# Side-chain swaps in a minibinder for a DUF1488 protein

The target was a DUF1488 domain-containing protein from unclassified Hyphomicrobiales.

Target sequence: MPLLTDPDSAFIRTERGVAFAMREGSTRQACLVTMEALQDMRTKYHADALETSEEEVFQARRPEIEAIARAKFDRGDLSDDGMVEVRAADIS

Starting binder sequence: SEELRFLIDVLLDLLGQIDEISGEVKEKFEKVFGMSPEEVKKKIDDPEKREEIVEKLFEKAEKSEEAYRVILQFLRALAKAYQAKRAAAAQ

Predicted structure:
Amino acid sequence: MPLLTDPDSAFIRTERGVAFAMREGSTRQACLVTMEALQDMRTKYHADALETSEEEVFQARRPEIEAIARAKFDRGDLSDDGMVEVRAADIS
Amino acid sequence: SEELRFLIDVLLDLLGQIDEISGEVKEKFEKVFGMSPEEVKKKIDDPEKREEIVEKLFEKAEKSEEAYRVILQFLRALAKAYQAKRAAAAQ
């Protein structure tokens, strides 16, 4: 069963980025999208609204961010603290 | 912080899915938090006991860099064990 969006859709803004969860059955996997990745997405996809916050970019682009996280999870790409980390290099 | 509480919640969900925990990481957890992962696993089905455990881990990890690092090490070990379990089930 693939990682799916957490039904609660909860997320946490942190200094490093936005932390969120994805689910596989009853199991949660912690994910983080970095501030740099959100800033790159804002520049690339929201150039007309550069005052949009990183949090707002996350909410607007969440499906794309989660698709990247799912792909990284499926290949076992975990950061040192066990999170699936979506980085600027992953945005293209 | 909210991030730490979030990570502890995810840790407990993963712990519920894992049958075996590495001896090295298990010992570090027991030493720092004073409870075994097996005790924790048995209690987390009860929401009130789970909340008590979350608060205990949070308080310790908020005050101690060593405790915080053990939370992260344990979370990583659980996530890797889950990945291995998932890969085996795909056969």

All structures and binding effects described here were computed, and none was tested by experiment.

## Design 1: L14I, I21V and K41R

Together, L14I, I21V and K41R were predicted to be very harmful relative to the starting binder, the initial reference. L14, in helix 1, had rested against target T27, while I21 in a loop and K41 in helix 3 had no lasting target contacts. The new complex could not be modeled reliably, leaving the cause unclear.

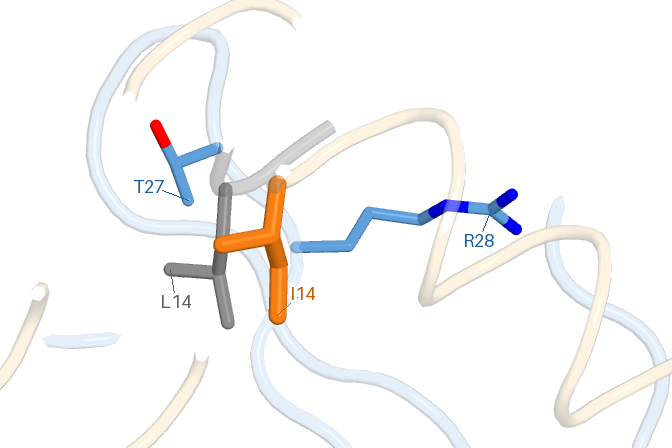
L14I beside target T27 and R28, with the old side chain gray, the new one orange and target residues blue. These views use one predicted model apiece and draw its polar contacts as dashes; a bond that most other predictions lack is treated as absent in the text.

## Design 2: Y82L

Y82L, in helix 5, was predicted to be highly damaging. The tyrosine had hydrogen-bonded to target E24 and lain against E24, T27 and F73. Leucine lacks both the hydroxyl and the flat ring, which may explain why no dependable binding arrangement emerged. The reference was unchanged.

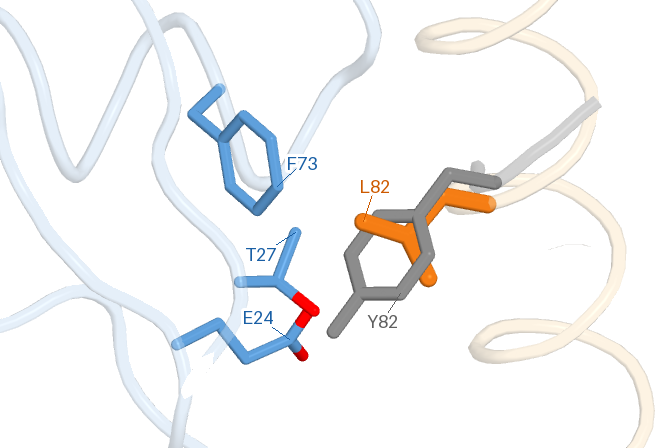
Y82L with target E24, T27 and F73.

## Design 3: L75Y

With L75Y in helix 5, the binder was predicted to bind much more tightly. Leucine had only grazed target D81. Tyrosine hydrogen-bonded to target Q29 and the backbone of G82, and also settled against G82. Its longer reach and polar tip probably satisfied groups that leucine could not. Binder A79 also met target G82, although some contacts elsewhere were lost. This design became the reference.

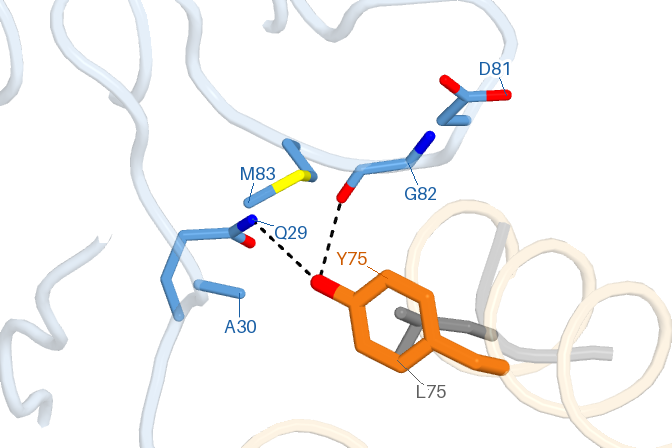
L75Y among target Q29, A30, D81, G82 and M83.

## Design 4: E2L, V10Y and A79I

The combination of E2L, V10Y and A79I was predicted to be strongly deleterious. In helix 1, E2 had touched target I12 and V10 had touched target R28; in helix 5, A79 had adjoined target G82. Larger side chains at 10 and 79 may have crowded the interface, but no trustworthy complex was obtained and no swap could be singled out. All were discarded.

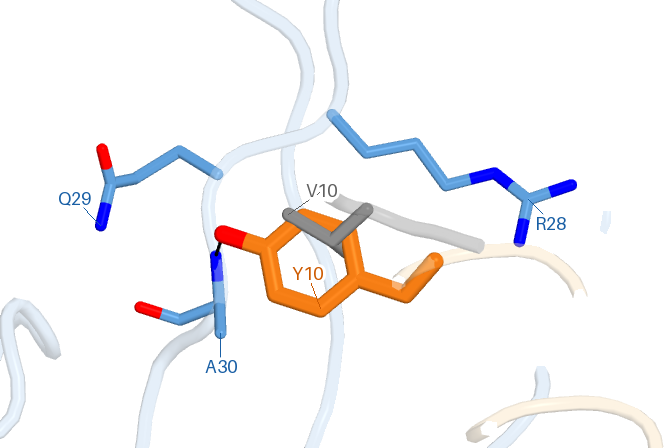
V10Y near target R28, Q29 and A30.

## Design 5: Y82L

Made in the reference carrying Y75, Y82L was predicted to be very harmful. Y82 had still hydrogen-bonded to target E24 and contacted T27 and F73, and without it the binder found no convincing placement. The added tyrosine at 75 apparently could not compensate, so Y82 stayed.

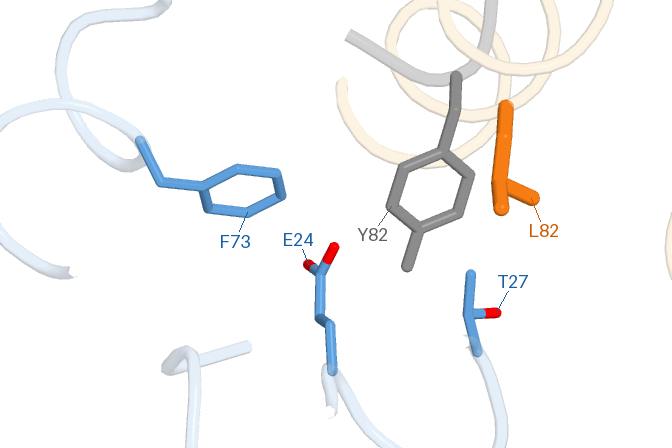
Y82L alongside target E24, T27 and F73.

## Design 6: Q83M

The binder carrying Q83M, in helix 5, was predicted to bind more weakly. Methionine preserved glutamine's contacts with target F73 and L78 and added G76, but could not donate the hydrogen bond to the F73 backbone. Binder Y75 also lost its bond to target Q29. Extra nonpolar contact seemed a poor exchange for these polar interactions, and the swap was dropped.

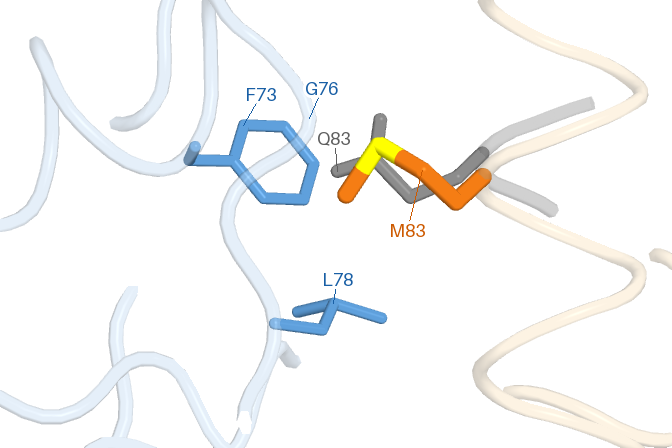
Q83M with target F73, G76 and L78.

## Design 7: Y75R and Q83M

Pairing Y75R with Q83M was predicted to be severely damaging. R75 remained against target G82 and hydrogen-bonded to the D81 backbone, but tyrosine's bonds to Q29 and the G82 backbone were gone. M83 again lacked the bond to target F73. Both changes plausibly contributed, and a new salt bridge from binder D9 to target R28 did not rescue the design.

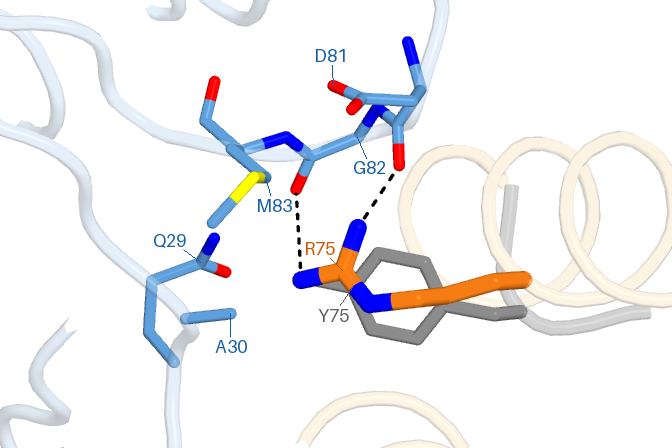
Y75R among target Q29, A30, D81, G82 and M83.

## Design 8: Y82R

With Y82R, the binder was predicted to bind far more weakly. Arginine replaced tyrosine's hydrogen bond to target E24 with a salt bridge, still touched T27 and F73, and hydrogen-bonded to Q29 and the R28 backbone. However, binder Q17, Y75 and Q83 lost their hydrogen bonds to target S26, Q29 and F73, respectively. Arginine may have made its own contacts at the expense of the wider interface. Y82 was retained.

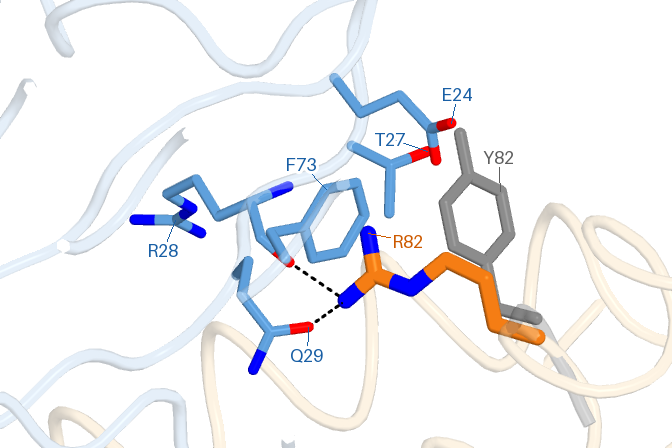
Y82R with target E24, T27, R28, Q29 and F73.

## Design 9: E3V, D13P and R76N

E3V, D13P and R76N were jointly predicted to be highly deleterious. In helix 1, E3 had contacted target T14 and D13 had formed a salt bridge with target R28; R76 in helix 5 had paired with target D81. The swaps removed these charges and put proline, which lacks a backbone amide hydrogen, into a helix. Either could have mattered, but the model gave no reliable complex to examine. The reference stood.

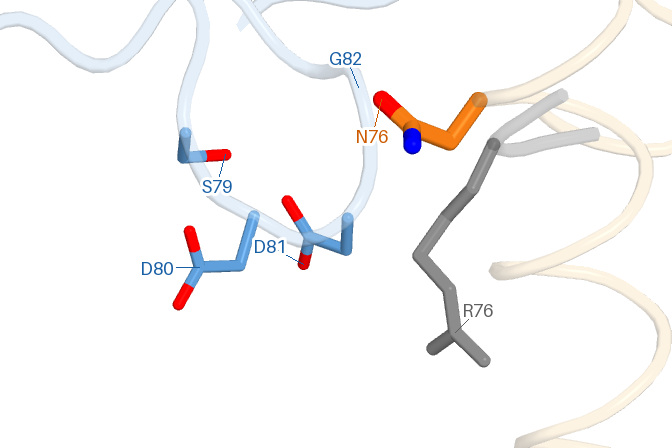
R76N beside target S79, D80, D81 and G82.

## Design 10: Q17E and L72K

Q17E with L72K was predicted to be beneficial. In its loop, E17 kept glutamine's hydrogen bond to target S26 and its contact with T27. In helix 5, L72 had lacked a stable partner, whereas K72 reached target D81 and formed a salt bridge. Binder Y75 gained contact with target A30 but lost its bond to the G82 backbone. Charge pairing with the acidic target loop was a plausible explanation, though neither swap was tested alone. Both entered the reference.

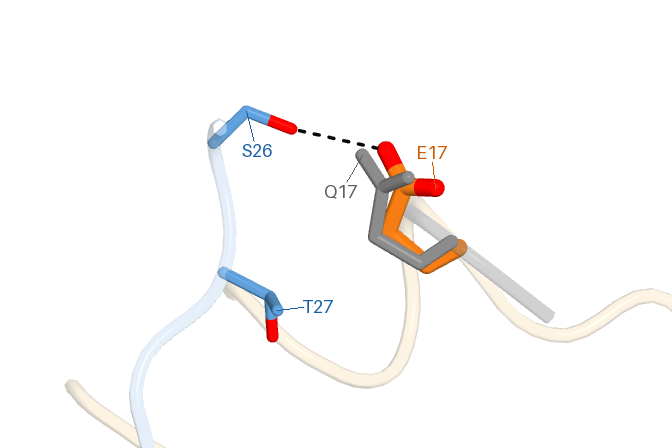
Q17E next to target S26 and T27.

## Design 11: L14S, F74L and K80E

The set of L14S, F74L and K80E was predicted to be advantageous. L14 had merely brushed target T27 and R28, while the small, polar serine hydrogen-bonded to the R28 backbone. Binder D13 gained a salt bridge to target R23, although E17 lost its bond to target S26. In helix 5, position 74 still had no persistent target contact, and position 80 still only skimmed target L78. Serine offered the most visible explanation, but its contribution was not isolated. All three swaps were carried forward.

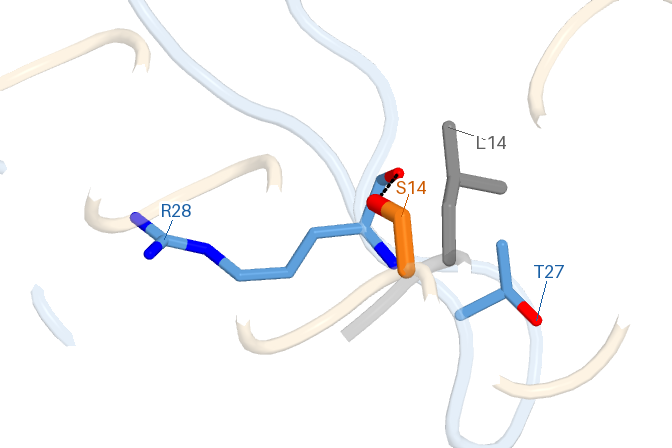
L14S beside target T27 and R28.

## Design 12: Q83A and R86K

Combining Q83A and R86K in helix 5 was predicted to be very damaging. K86 preserved arginine's salt bridges to target E24 and D74 and added a hydrogen bond to the backbone of target M1. A83, however, lost the bond to the target F73 backbone and the contact with G76, and scarcely reached L78. Shortening residue 83 therefore seemed the likelier cause, without clearing R86K. Neither was kept.

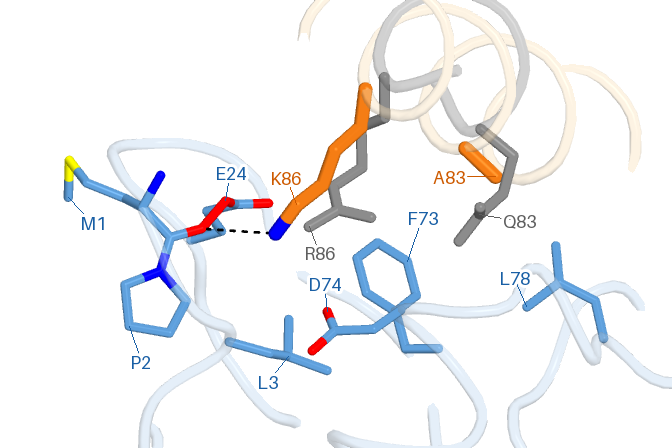
R86K and Q83A with target residues including M1, E24, F73, D74 and L78.

## Design 13: V40I and Y75L

The binder with V40I and Y75L was predicted to bind much more weakly. Position 40, in helix 3, had no regular target contact before or after. Restoring leucine at 75 removed hydrogen bonds to target Q29 and the A30 backbone, along with packing against A30 and G82, leaving a glancing contact with D81. This mirrored design 3 and pointed to the loss of tyrosine. The reference was unchanged.

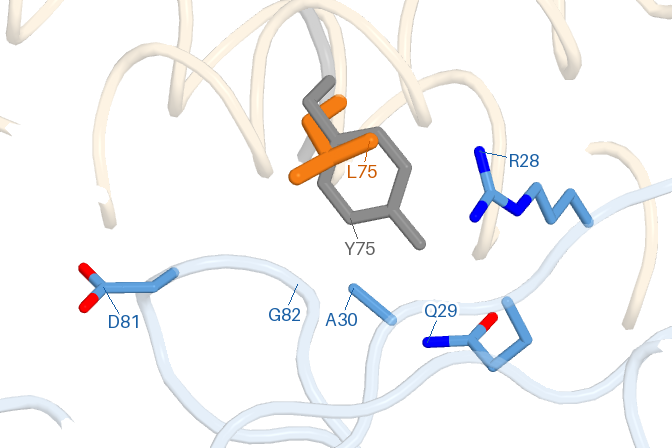
Y75L among target R28, Q29, A30, D81 and G82.

## Design 14: A79T

A79T was predicted to be harmful. Alanine, one helical turn from both Y75 and Q83, had fitted against target G82; threonine met target L78 instead. Binder Y75 lost its bond to target Q29, and Q83 its contact with target L78. The larger, branched side chain probably disturbed a close fit, and alanine was kept.

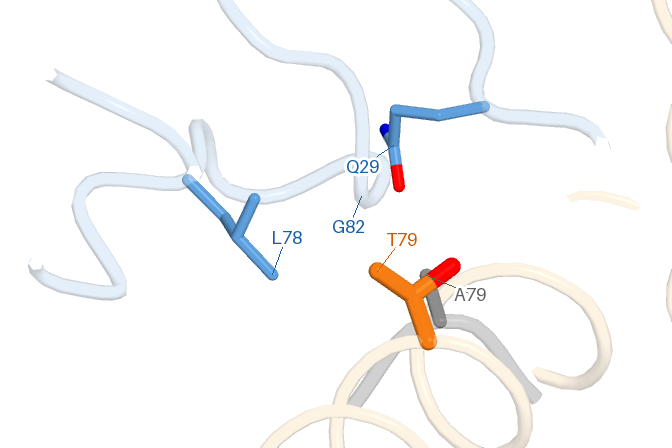
A79T with target Q29, L78 and G82.

## Design 15: Y82L

In the reference from design 11, Y82L was predicted to be strongly deleterious. Here the complex could be modeled: leucine touched target E24 and T27, but lost the hydrogen bond to E24 and the contact with F73. Partial filling of the site appeared insufficient, and the swap was rejected.

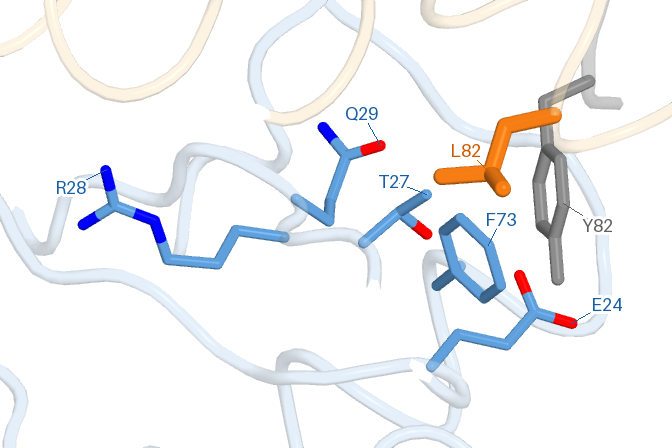
Y82L near target E24, T27, R28, Q29 and F73.

## Design 16: E55N, R69K and Y82L

Together, E55N, R69K and Y82L were predicted to be very harmful. Positions 55 in helix 4 and 69 in helix 5 had no consistent target partners in either form. L82 kept contact with target E24, T27 and even F73, yet still lacked the hydrogen bond to E24. Binder D13 also lost its salt bridge to target R23. Alongside the single Y82L swaps, this suggested that nonpolar contact could not replace tyrosine's hydroxyl. None of the swaps was adopted.

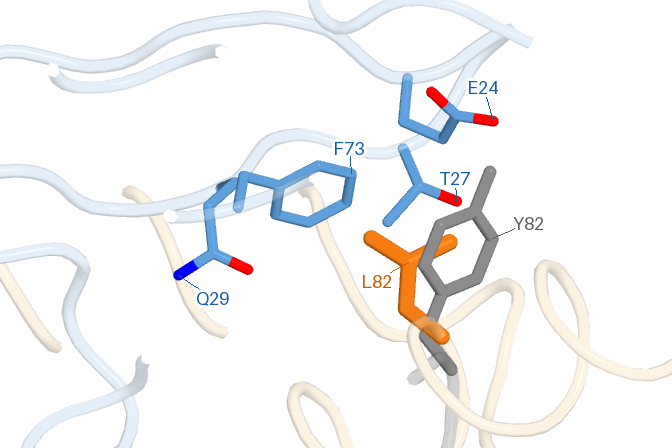
Y82L with target E24, T27, Q29 and F73.

## The resulting binder

The best design overall was design 11, which carried L14S, Q17E, L72K, F74L, L75Y and K80E. Its interface was modeled with confidence, and it was predicted to bind much more tightly than the starting binder.

Final sequence: SEELRFLIDVLLDSLGEIDEISGEVKEKFEKVFGMSPEEVKKKIDDPEKREEIVEKLFEKAEKSEEAYRVIKQLYRALAEAYQAKRAAAAQ

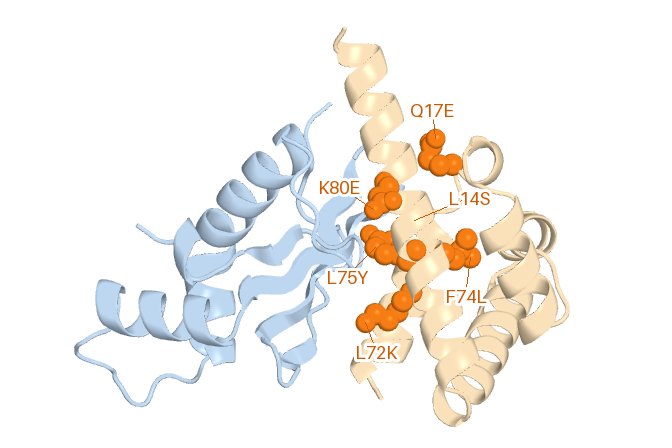
The whole final complex, with the target pale blue, the binder pale orange and side chains that differ from the start as orange spheres.

## What the predictions favored

Binder helices 1 and 5 carried the interface, with the clearest preferences in helix 5. There the predictions favored side chains that combined close packing with a well-placed hydrogen bond: tyrosine at 75 for target Q29 and A30, tyrosine at 82 for target E24, and glutamine at 83 for the target F73 backbone. Between them, a small alanine at 79 suited the close approach to target G82.

The favored designs also matched the target's charges, with binder K72 and R76 facing the target's acidic D80–D81 loop, R86 pairing with target E24 and D74, and D13 pairing with target R23 and R28. In helix 1, F6 covered target I12, A19, F20 and A21, V10 lay against target R28 and A30, and S14 bonded to the target R28 backbone. These preferences were less certain, because those positions were changed only in combinations or, for F6, never.

The predictions argued against leucine at 75 or 82, arginine at 82, methionine at 83 and added bulk at 79. Combined swaps also cast doubt on arginine at 75, alanine at 83 and proline in helix 1. Above all, they disfavored adding contacts at the cost of the hydrogen bonds that linked binder Y75, Y82 and Q83 to target Q29, E24 and F73.